Reshaping a minibinder against the sigma factor SigI

A lone tryptophan sits in a loop at the far end of the target chain, beside a mostly helical site that mixes hydrophobic side chains with arginines and lysines. The target is the RNA polymerase sigma factor SigI from Bacillaceae, possibly one domain of it, and the binder is a helical miniprotein of 64 residues.

Target sequence: MLKRLLKKEEHYLSIEETIALIQKGDKDKENQFIKEYMPFIRKTTSTVCKRYIHAKQDDEFSIALIAFNEAIQQYSPDKGSSFLSFASLVIRRRIIDYIRQEQRRRVTLSMDYTEEYMENMENLAEVEASFKDYELSLEAEYRREEILHLKEQLTGYGITLTEVAEQSPKHTDARENMLEIAKVILAHDHFKTYLNEKKRLPIKKLTEKIDMSRKTIERNRKYIITLCIVLMEDYRYIQEYLKGWIS

Starting binder: MSRREKFEELRQRFESMSPTEALAEAAEIEEELEGSDDDEDLELLELLKDIMADIVPALLGRAR

Folding the sequences together gives this model.
Amino acid sequence: MLKRLLKKEEHYLSIEETIALIQKGDKDKENQFIKEYMPFIRKTTSTVCKRYIHAKQDDEFSIALIAFNEAIQQYSPDKGSSFLSFASLVIRRRIIDYIRQEQRRRVTLSMDYTEEYMENMENLAEVEASFKDYELSLEAEYRREEILHLKEQLTGYGITLTEVAEQSPKHTDARENMLEIAKVILAHDHFKTYLNEKKRLPIKKLTEKIDMSRKTIERNRKYIITLCIVLMEDYRYIQEYLKGWIS
Amino acid sequence: MSRREKFEELRQRFESMSPTEALAEAAEIEEELEGSDDDEDLELLELLKDIMADIVPALLGRAR
């Protein structure tokens, strides 16, 4: 018992340190890491699949393994998100892709494509409209998963979406001020680290860096933290919705 | 009233709420239905997730 505990502590690397070594080509660490995080991959797969009637999880889990490996290779700590947070997003997108492709394939295979049906589909505008509707549905699905992921991240901070709405400033200039605070936090590594580790804003040091009262930052802290998460995480579809404002 | 018609009416009701009201009511419904295996309850939970996907980004953007 004691030897195992001491060995475990002596050789422990952070997840992010392990990813960096794997990205440099350490195949033994890559295999060990994937095996170690198999329960995470399975849980993430199950969580997504339970939202879909036809998901059997065997194929979806194989997709999730591939996606987890892709997340290992693509991960960068620069924005401030953790690896597991990033990997969860990558896995969810790939599973949704697979489920949606299987749904589309089943519809196509079950259709009786006659010449009359194909002639009715010859109108290019009708074909383009059908593809646009499919893409909009898929984008809405991705955005939904990002919102669910955001809600989970906020739980780690002890924050609910209702509380974020309550602290949301009513006026545009106040919202711009809070966004600027979030950008200041993310421009400085020690602020990002503090936020990620302590799960709260470094208010004292922030007030030394920005011209804003501690009371104002405290009153809006849940909104500011949420903006930080949205800017740190790979929330492509939330960020697309906010395009022009956050950029 | 059909299930589809009930859900469409409910979606319209949520769209007429403020973001704070909608999120608070969604949270109450989610808590009440936690662990349910009833088909209608599960479908309602999915509708709430769709509604949140529209509300939360708007909450974080420019004021309205």

All structures and binding effects here are computed, and only experiments could confirm them. Each variant is built on the best design so far, called the reference, and compared with it. Swaps are always in the binder.

The first variant combines A53->K and V56->A in the binder's third helix. A53 lies against target R143 and R144, with a backbone hydrogen bond to R143, and V56 touches target I147 and L161. Predicted binding is much weaker, and no reliable pose emerges. Lysine beside arginines may be repelled, while alanine would cover less hydrophobic surface.

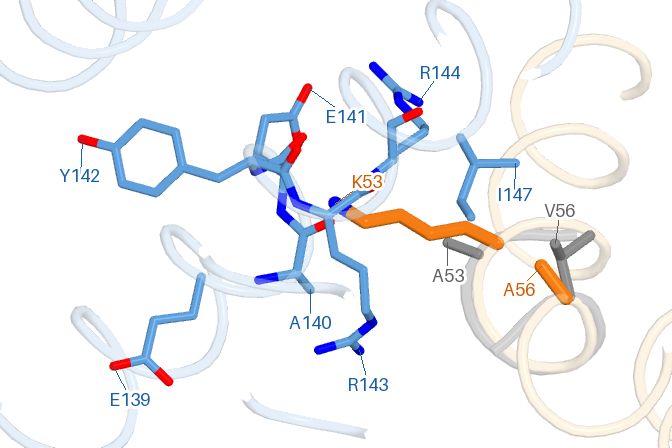
A53->K and V56->A overlaid on the reference pose near target R143, R144 and I147, with old side chains gray, new ones orange and target residues blue. Throughout, dashed lines are the polar contacts of just the one model drawn; the discussion ignores those that don't recur across predictions.

Next come E46->M and L59->D. Binder E46 touches target R51 and forms a salt bridge with R144, while binder L59 rests on target V164 and A165, its backbone bonded to R175. The calculation strongly disfavors the pair and finds no dependable pose. Losing a charge pair and putting a carboxylate on nonpolar surface could both contribute.

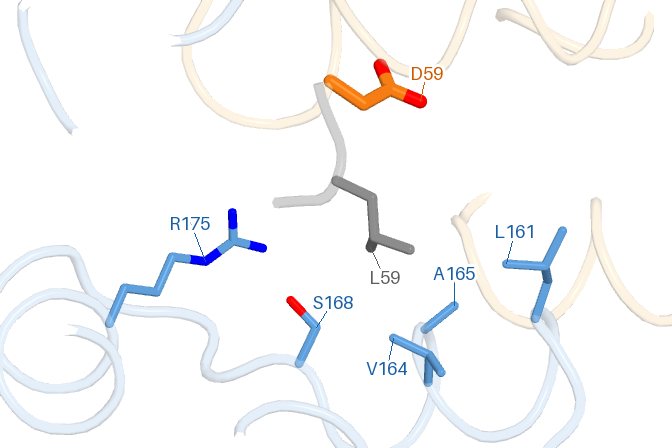
L59->D overlaid on the reference pose near target V164, A165 and R175.

D54->Q removes an acid paired with target R143, and V56->L enlarges the side chain on target I147 and L161. This variant ranks far lower, with its placement uncertain. Both shrinking and enlarging V56 have now fared poorly, suggesting a close fit, although each came with another swap.

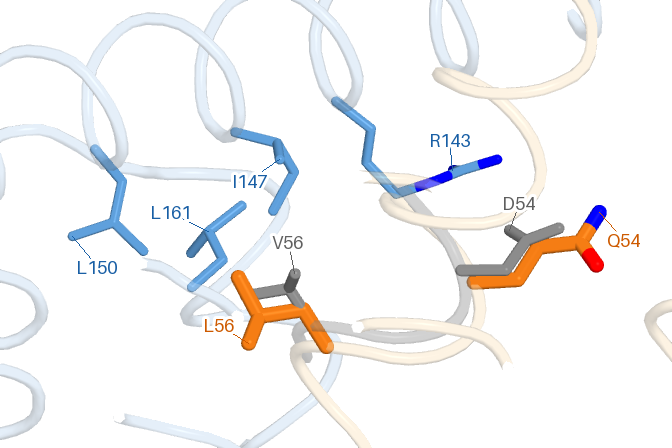
V56->L and D54->Q with target R143, I147 and L161.

A53->M lengthens the residue beside target R143 and R144. With it comes R62->P in the binder's tail, where arginine touches target W245 and hydrogen-bonds to the G244 backbone. Together they are expected to hurt. M53 reaches target A140 and R143 and P62 stays on W245, but binder D50 and D54 lose their salt bridges. Methionine may crowd the arginines that supplied them.

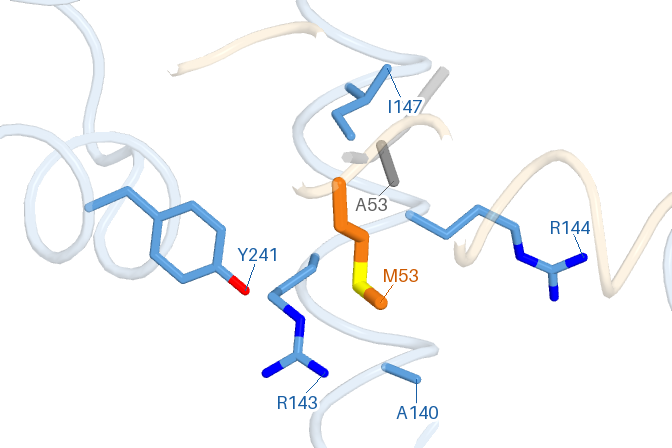
A53->M with target A140, R143 and R144.

Another variant pairs M52->F with P57->A. Binder M52 only grazes target I147 and L161, whereas P57 sits against target I147 and Y241. Predicted binding is far weaker, and the binder cannot be placed with confidence. A rigid ring may fit badly at 52, or alanine may fill too little space at 57.

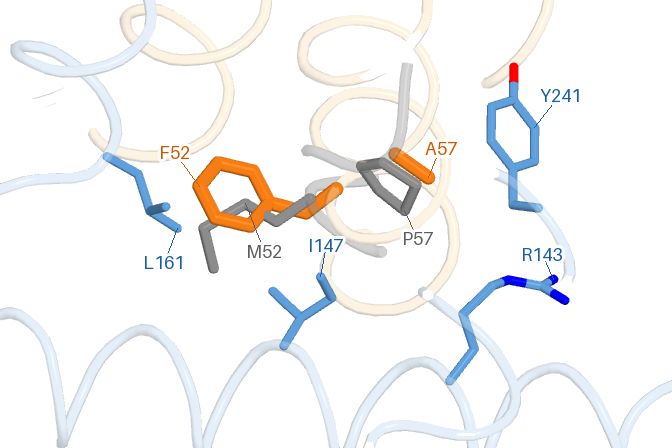
P57->A and M52->F with target I147, L161 and Y241.

A53->L and R62->F put large hydrophobic groups where alanine meets target R143 and R144 and arginine meets G244 and W245. The result ranks much lower and has no trustworthy pose. Every larger residue tried at 53 belongs to a lower-ranked variant, which hints at limited room.

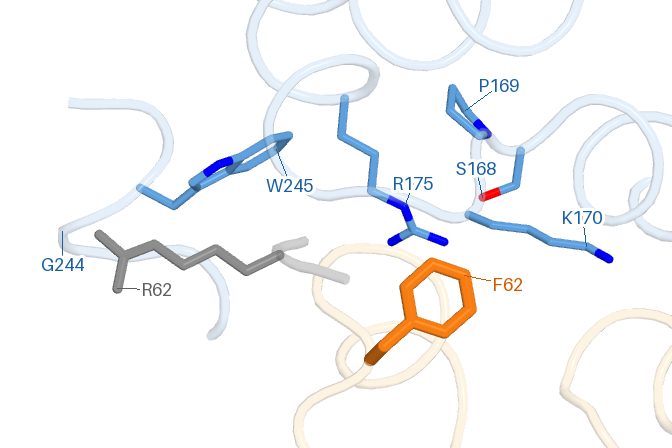
R62->F overlaid on the reference pose near target G244 and W245.

In the binder's second helix, A27->I enlarges a residue that just brushes target T162, and E30->D shortens an acid paired with target K151. The calculation disfavors them. I27 reaches target L161, but D30 holds no steady contact, probably because it is too short. Binder E31 takes over K151, while D50 loses its salt bridge to target R144.

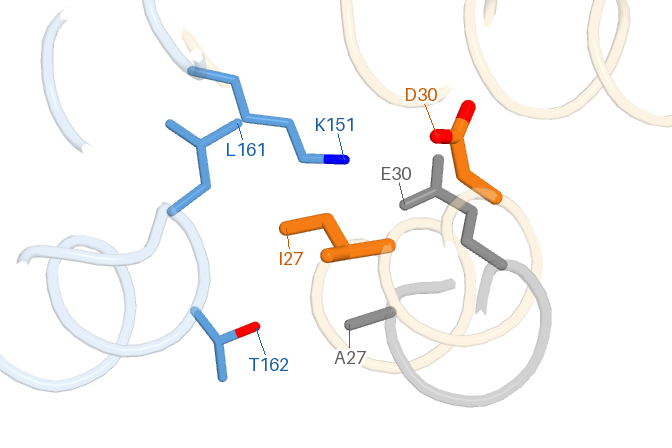
A27->I and E30->D with target K151, L161 and T162.

L59->V trims the side chain on target V164 and A165, and G61->R replaces a tail glycine whose backbone bonds to target R175. These swaps are expected to hurt greatly, and no clear pose is found. Arginine could be repelled by R175 or restrict a turn that glycine makes easily.

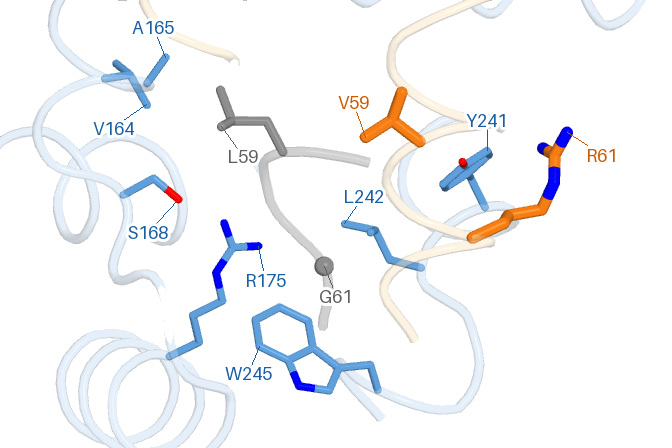
L59->V and G61->R overlaid on the reference pose near target A165, R175 and W245.

P57->T alters the contact with target I147 and Y241, while G61->L replaces the same glycine beside R175. The variant ranks far lower. T57 keeps only Y241, and L61 lies on target Y241 and L242. Neither binder residue 59 nor 61 retains its backbone bond to R175, suggesting that a side chain at 61 displaces the tail.

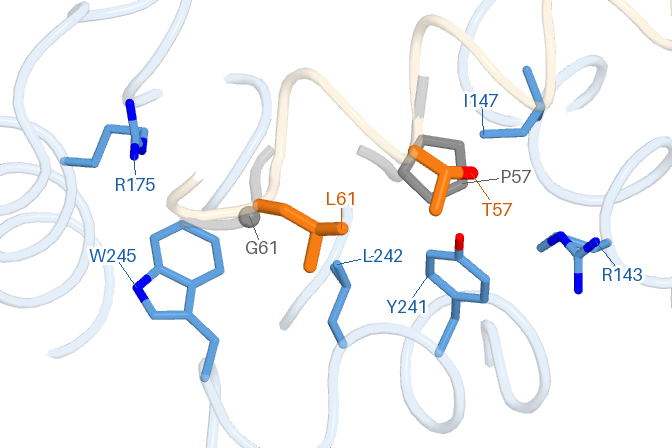
P57->T and G61->L with target I147, R175, Y241 and L242.

P57->I changes the proline on target I147 and Y241, and R62->P again replaces the arginine on G244 and W245. Predicted binding is much stronger, and this becomes the reference. I57 touches target R143, I238 and Y241, P62 keeps W245, and binder A53 gains target I147, although D54 loses its salt bridge. Isoleucine plausibly fills the hydrophobic space better. Since R62->P also appeared in a lower-ranked variant, its effect appears to depend on the accompanying swap, or to be small.

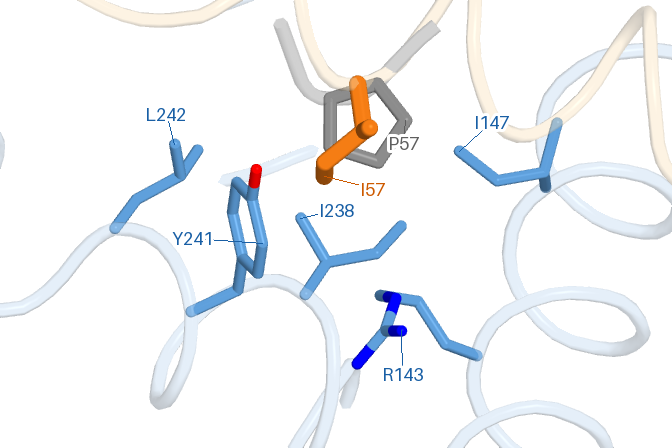
P57->I with target R143, I238 and Y241.

The next swaps are L23->I and L59->Y. Binder L23 now touches target L161 and T162, and L59 rests on A165 with backbone bonds to R175 and Y223. The calculation strongly disfavors the combination. I23 loses L161, while Y59 adds target S168 and a hydrogen bond to the A165 backbone but drops its bond to Y223. Binder L60 also leaves target V230, so the new polar contact may come at the expense of hydrophobic fit.

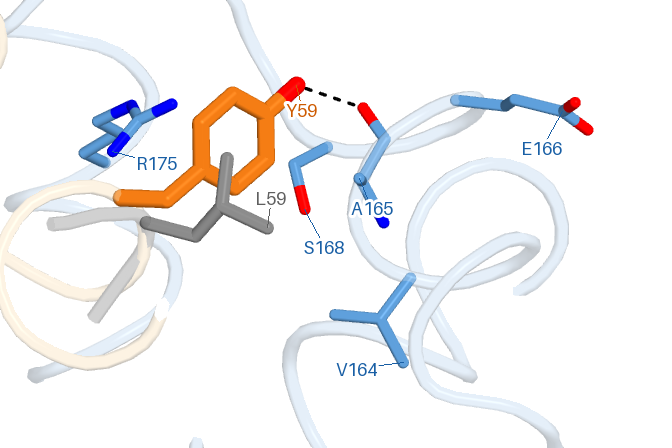
L59->Y with target A165, S168 and R175.

K49->L replaces a lysine that touches target L148 and lies close to the like-charged R51. A63->P changes a tail residue against target H171, T172 and R175. This variant ranks higher, and both swaps are carried forward. L49 lies on target R144 and L148, P63 adds K170, and binder L60 gains T226 and L227. Relief of charge repulsion and a stiffer tail are both reasonable explanations.

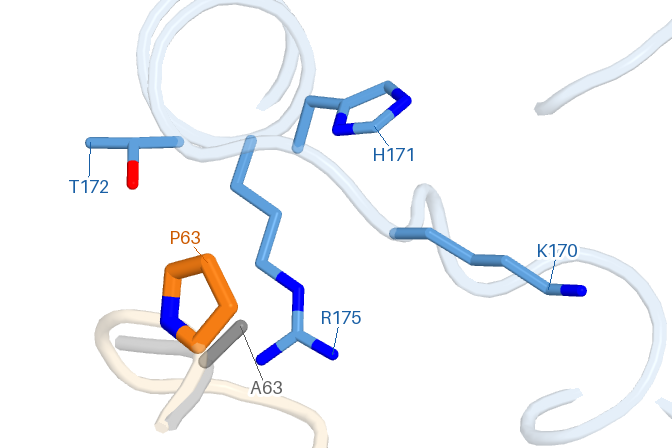
A63->P with target K170, H171, T172 and R175.

L59->E and L60->Y alter neighboring leucines, the first on target A165 and the second among target Y223, T226, L227 and L242. Predicted binding is far weaker, with no convincing pose. As with aspartate earlier, an acid may suit position 59 poorly, and tyrosine may be too bulky at 60.

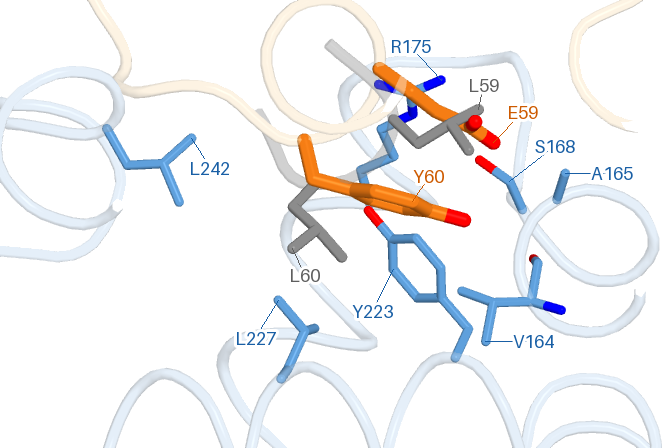
L60->Y and L59->E overlaid on the reference pose near target A165, Y223 and L227.

L42->P changes a binder residue lying on target R51 and I53, and E46->F removes an acid paired with target R144. The ranking is essentially unchanged, so the reference stays. P42 keeps I53, and F46 spreads over target R51, Y52 and R144. That broader contact may offset the lost salt bridge and any strain from proline in a helix.

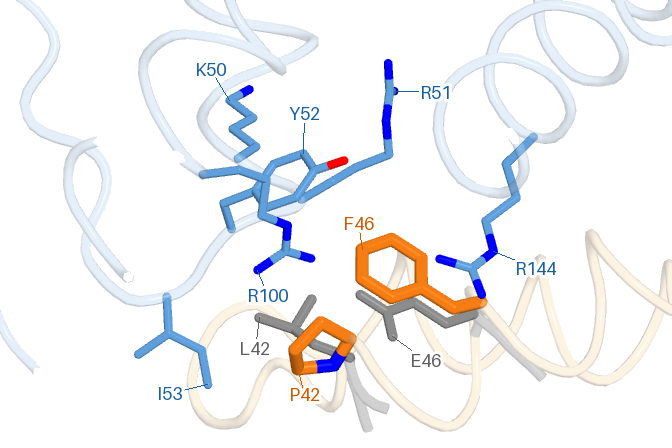
E46->F and L42->P with target R51, Y52, I53 and R144.

T20->V replaces a threonine against target E166, and M52->Q a methionine that now touches target K151. The calculation favors this variant, making it the reference. V20 covers target A165 as well as E166, and Q52 hydrogen-bonds to K151. Each seems better matched to its neighbor, a methyl group for alanine and an amide for lysine, but their shares cannot be separated.

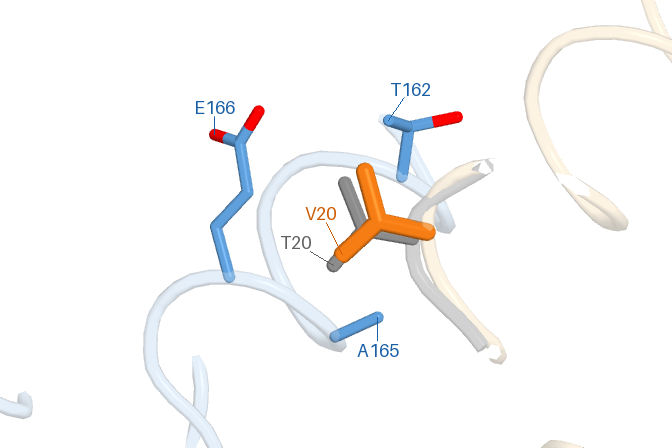
T20->V with target T162, A165 and E166.

D50->S removes an acid paired with target R144, and Q52->L removes the amide bonded to target K151. The swaps are expected to hurt. S50 still hydrogen-bonds to R144 and L52 turns to target L161, but binder E46 also loses its salt bridge to R144. Leaving these basic residues with fewer polar partners is the likely cost.

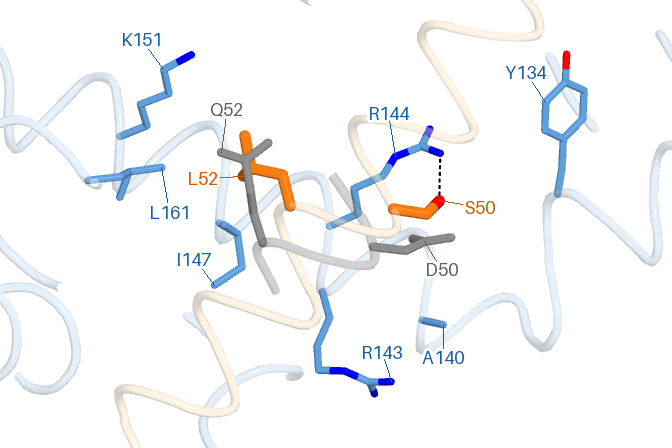
D50->S and Q52->L with target R144, K151 and L161.

L59->V returns, this time with L60->S. Binder L59 rests on target A165, and L60 on target Y223, T226, L227 and V230. Predicted binding is about the same, and the reference is retained. V59 touches target S168, S60 touches L242, and their backbone bonds to R175, Y223 and W245 persist. Those bonds may matter more than side-chain size, though the contacts do not fully explain why losing so much packing costs so little. Valine's tolerance here also casts suspicion on G61->R in the earlier pairing, albeit in a different background.

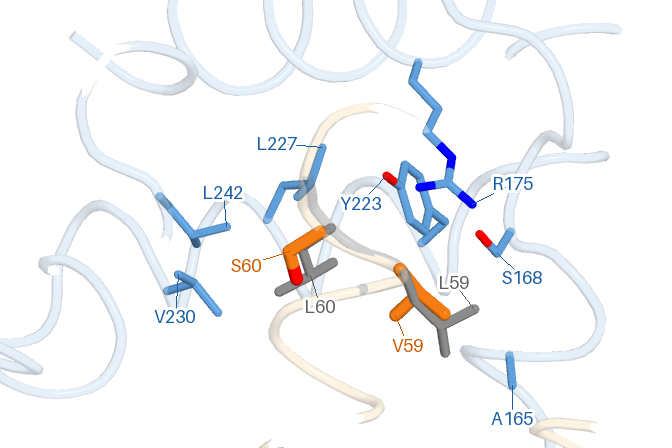
L60->S and L59->V with target S168, R175, Y223 and L242.

The best design overall carries T20->V, K49->L, M52->Q, P57->I, R62->P and A63->P. It ranks far higher than the start, and its interface is predicted with confidence.

Final binder: MSRREKFEELRQRFESMSPVEALAEAAEIEEELEGSDDDEDLELLELLLDIQADIVIALLGPPR

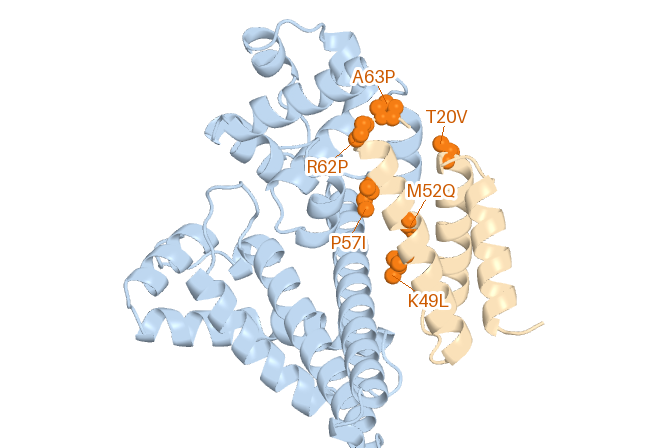
The final complex, with the target pale blue, the binder pale orange and side chains that differ from the start as orange spheres.

The predictions favor a binder whose third helix sets compact hydrophobic residues along the site: alanine at 53 by target R143 and I147, valine at 56 on I147 and L161, and isoleucine at 57 on Y241. Binder L49 covers target L148, while V20 and L23 meet the surface from L161 to E166. Around these, the target's basic residues call for polar partners, with binder D50 and E46 facing R144, and E30 and Q52 facing K151. Of these, E46 appears replaceable. At the end of the chain, the favored arrangement keeps backbone bonds to target R175, Y223 and W245, with glycine at 61 and prolines at 62 and 63. Leucines serve at 59 and 60, though smaller residues are tolerated together.

Because the swaps came in pairs, the cautions are inferences. The predictions argue against bulk at binder positions 53 and 61, resizing V56, shortening E30, large hydrophobic groups at 52, acids at 59, tyrosine at 59 or 60, and positive charge next to the target's arginines.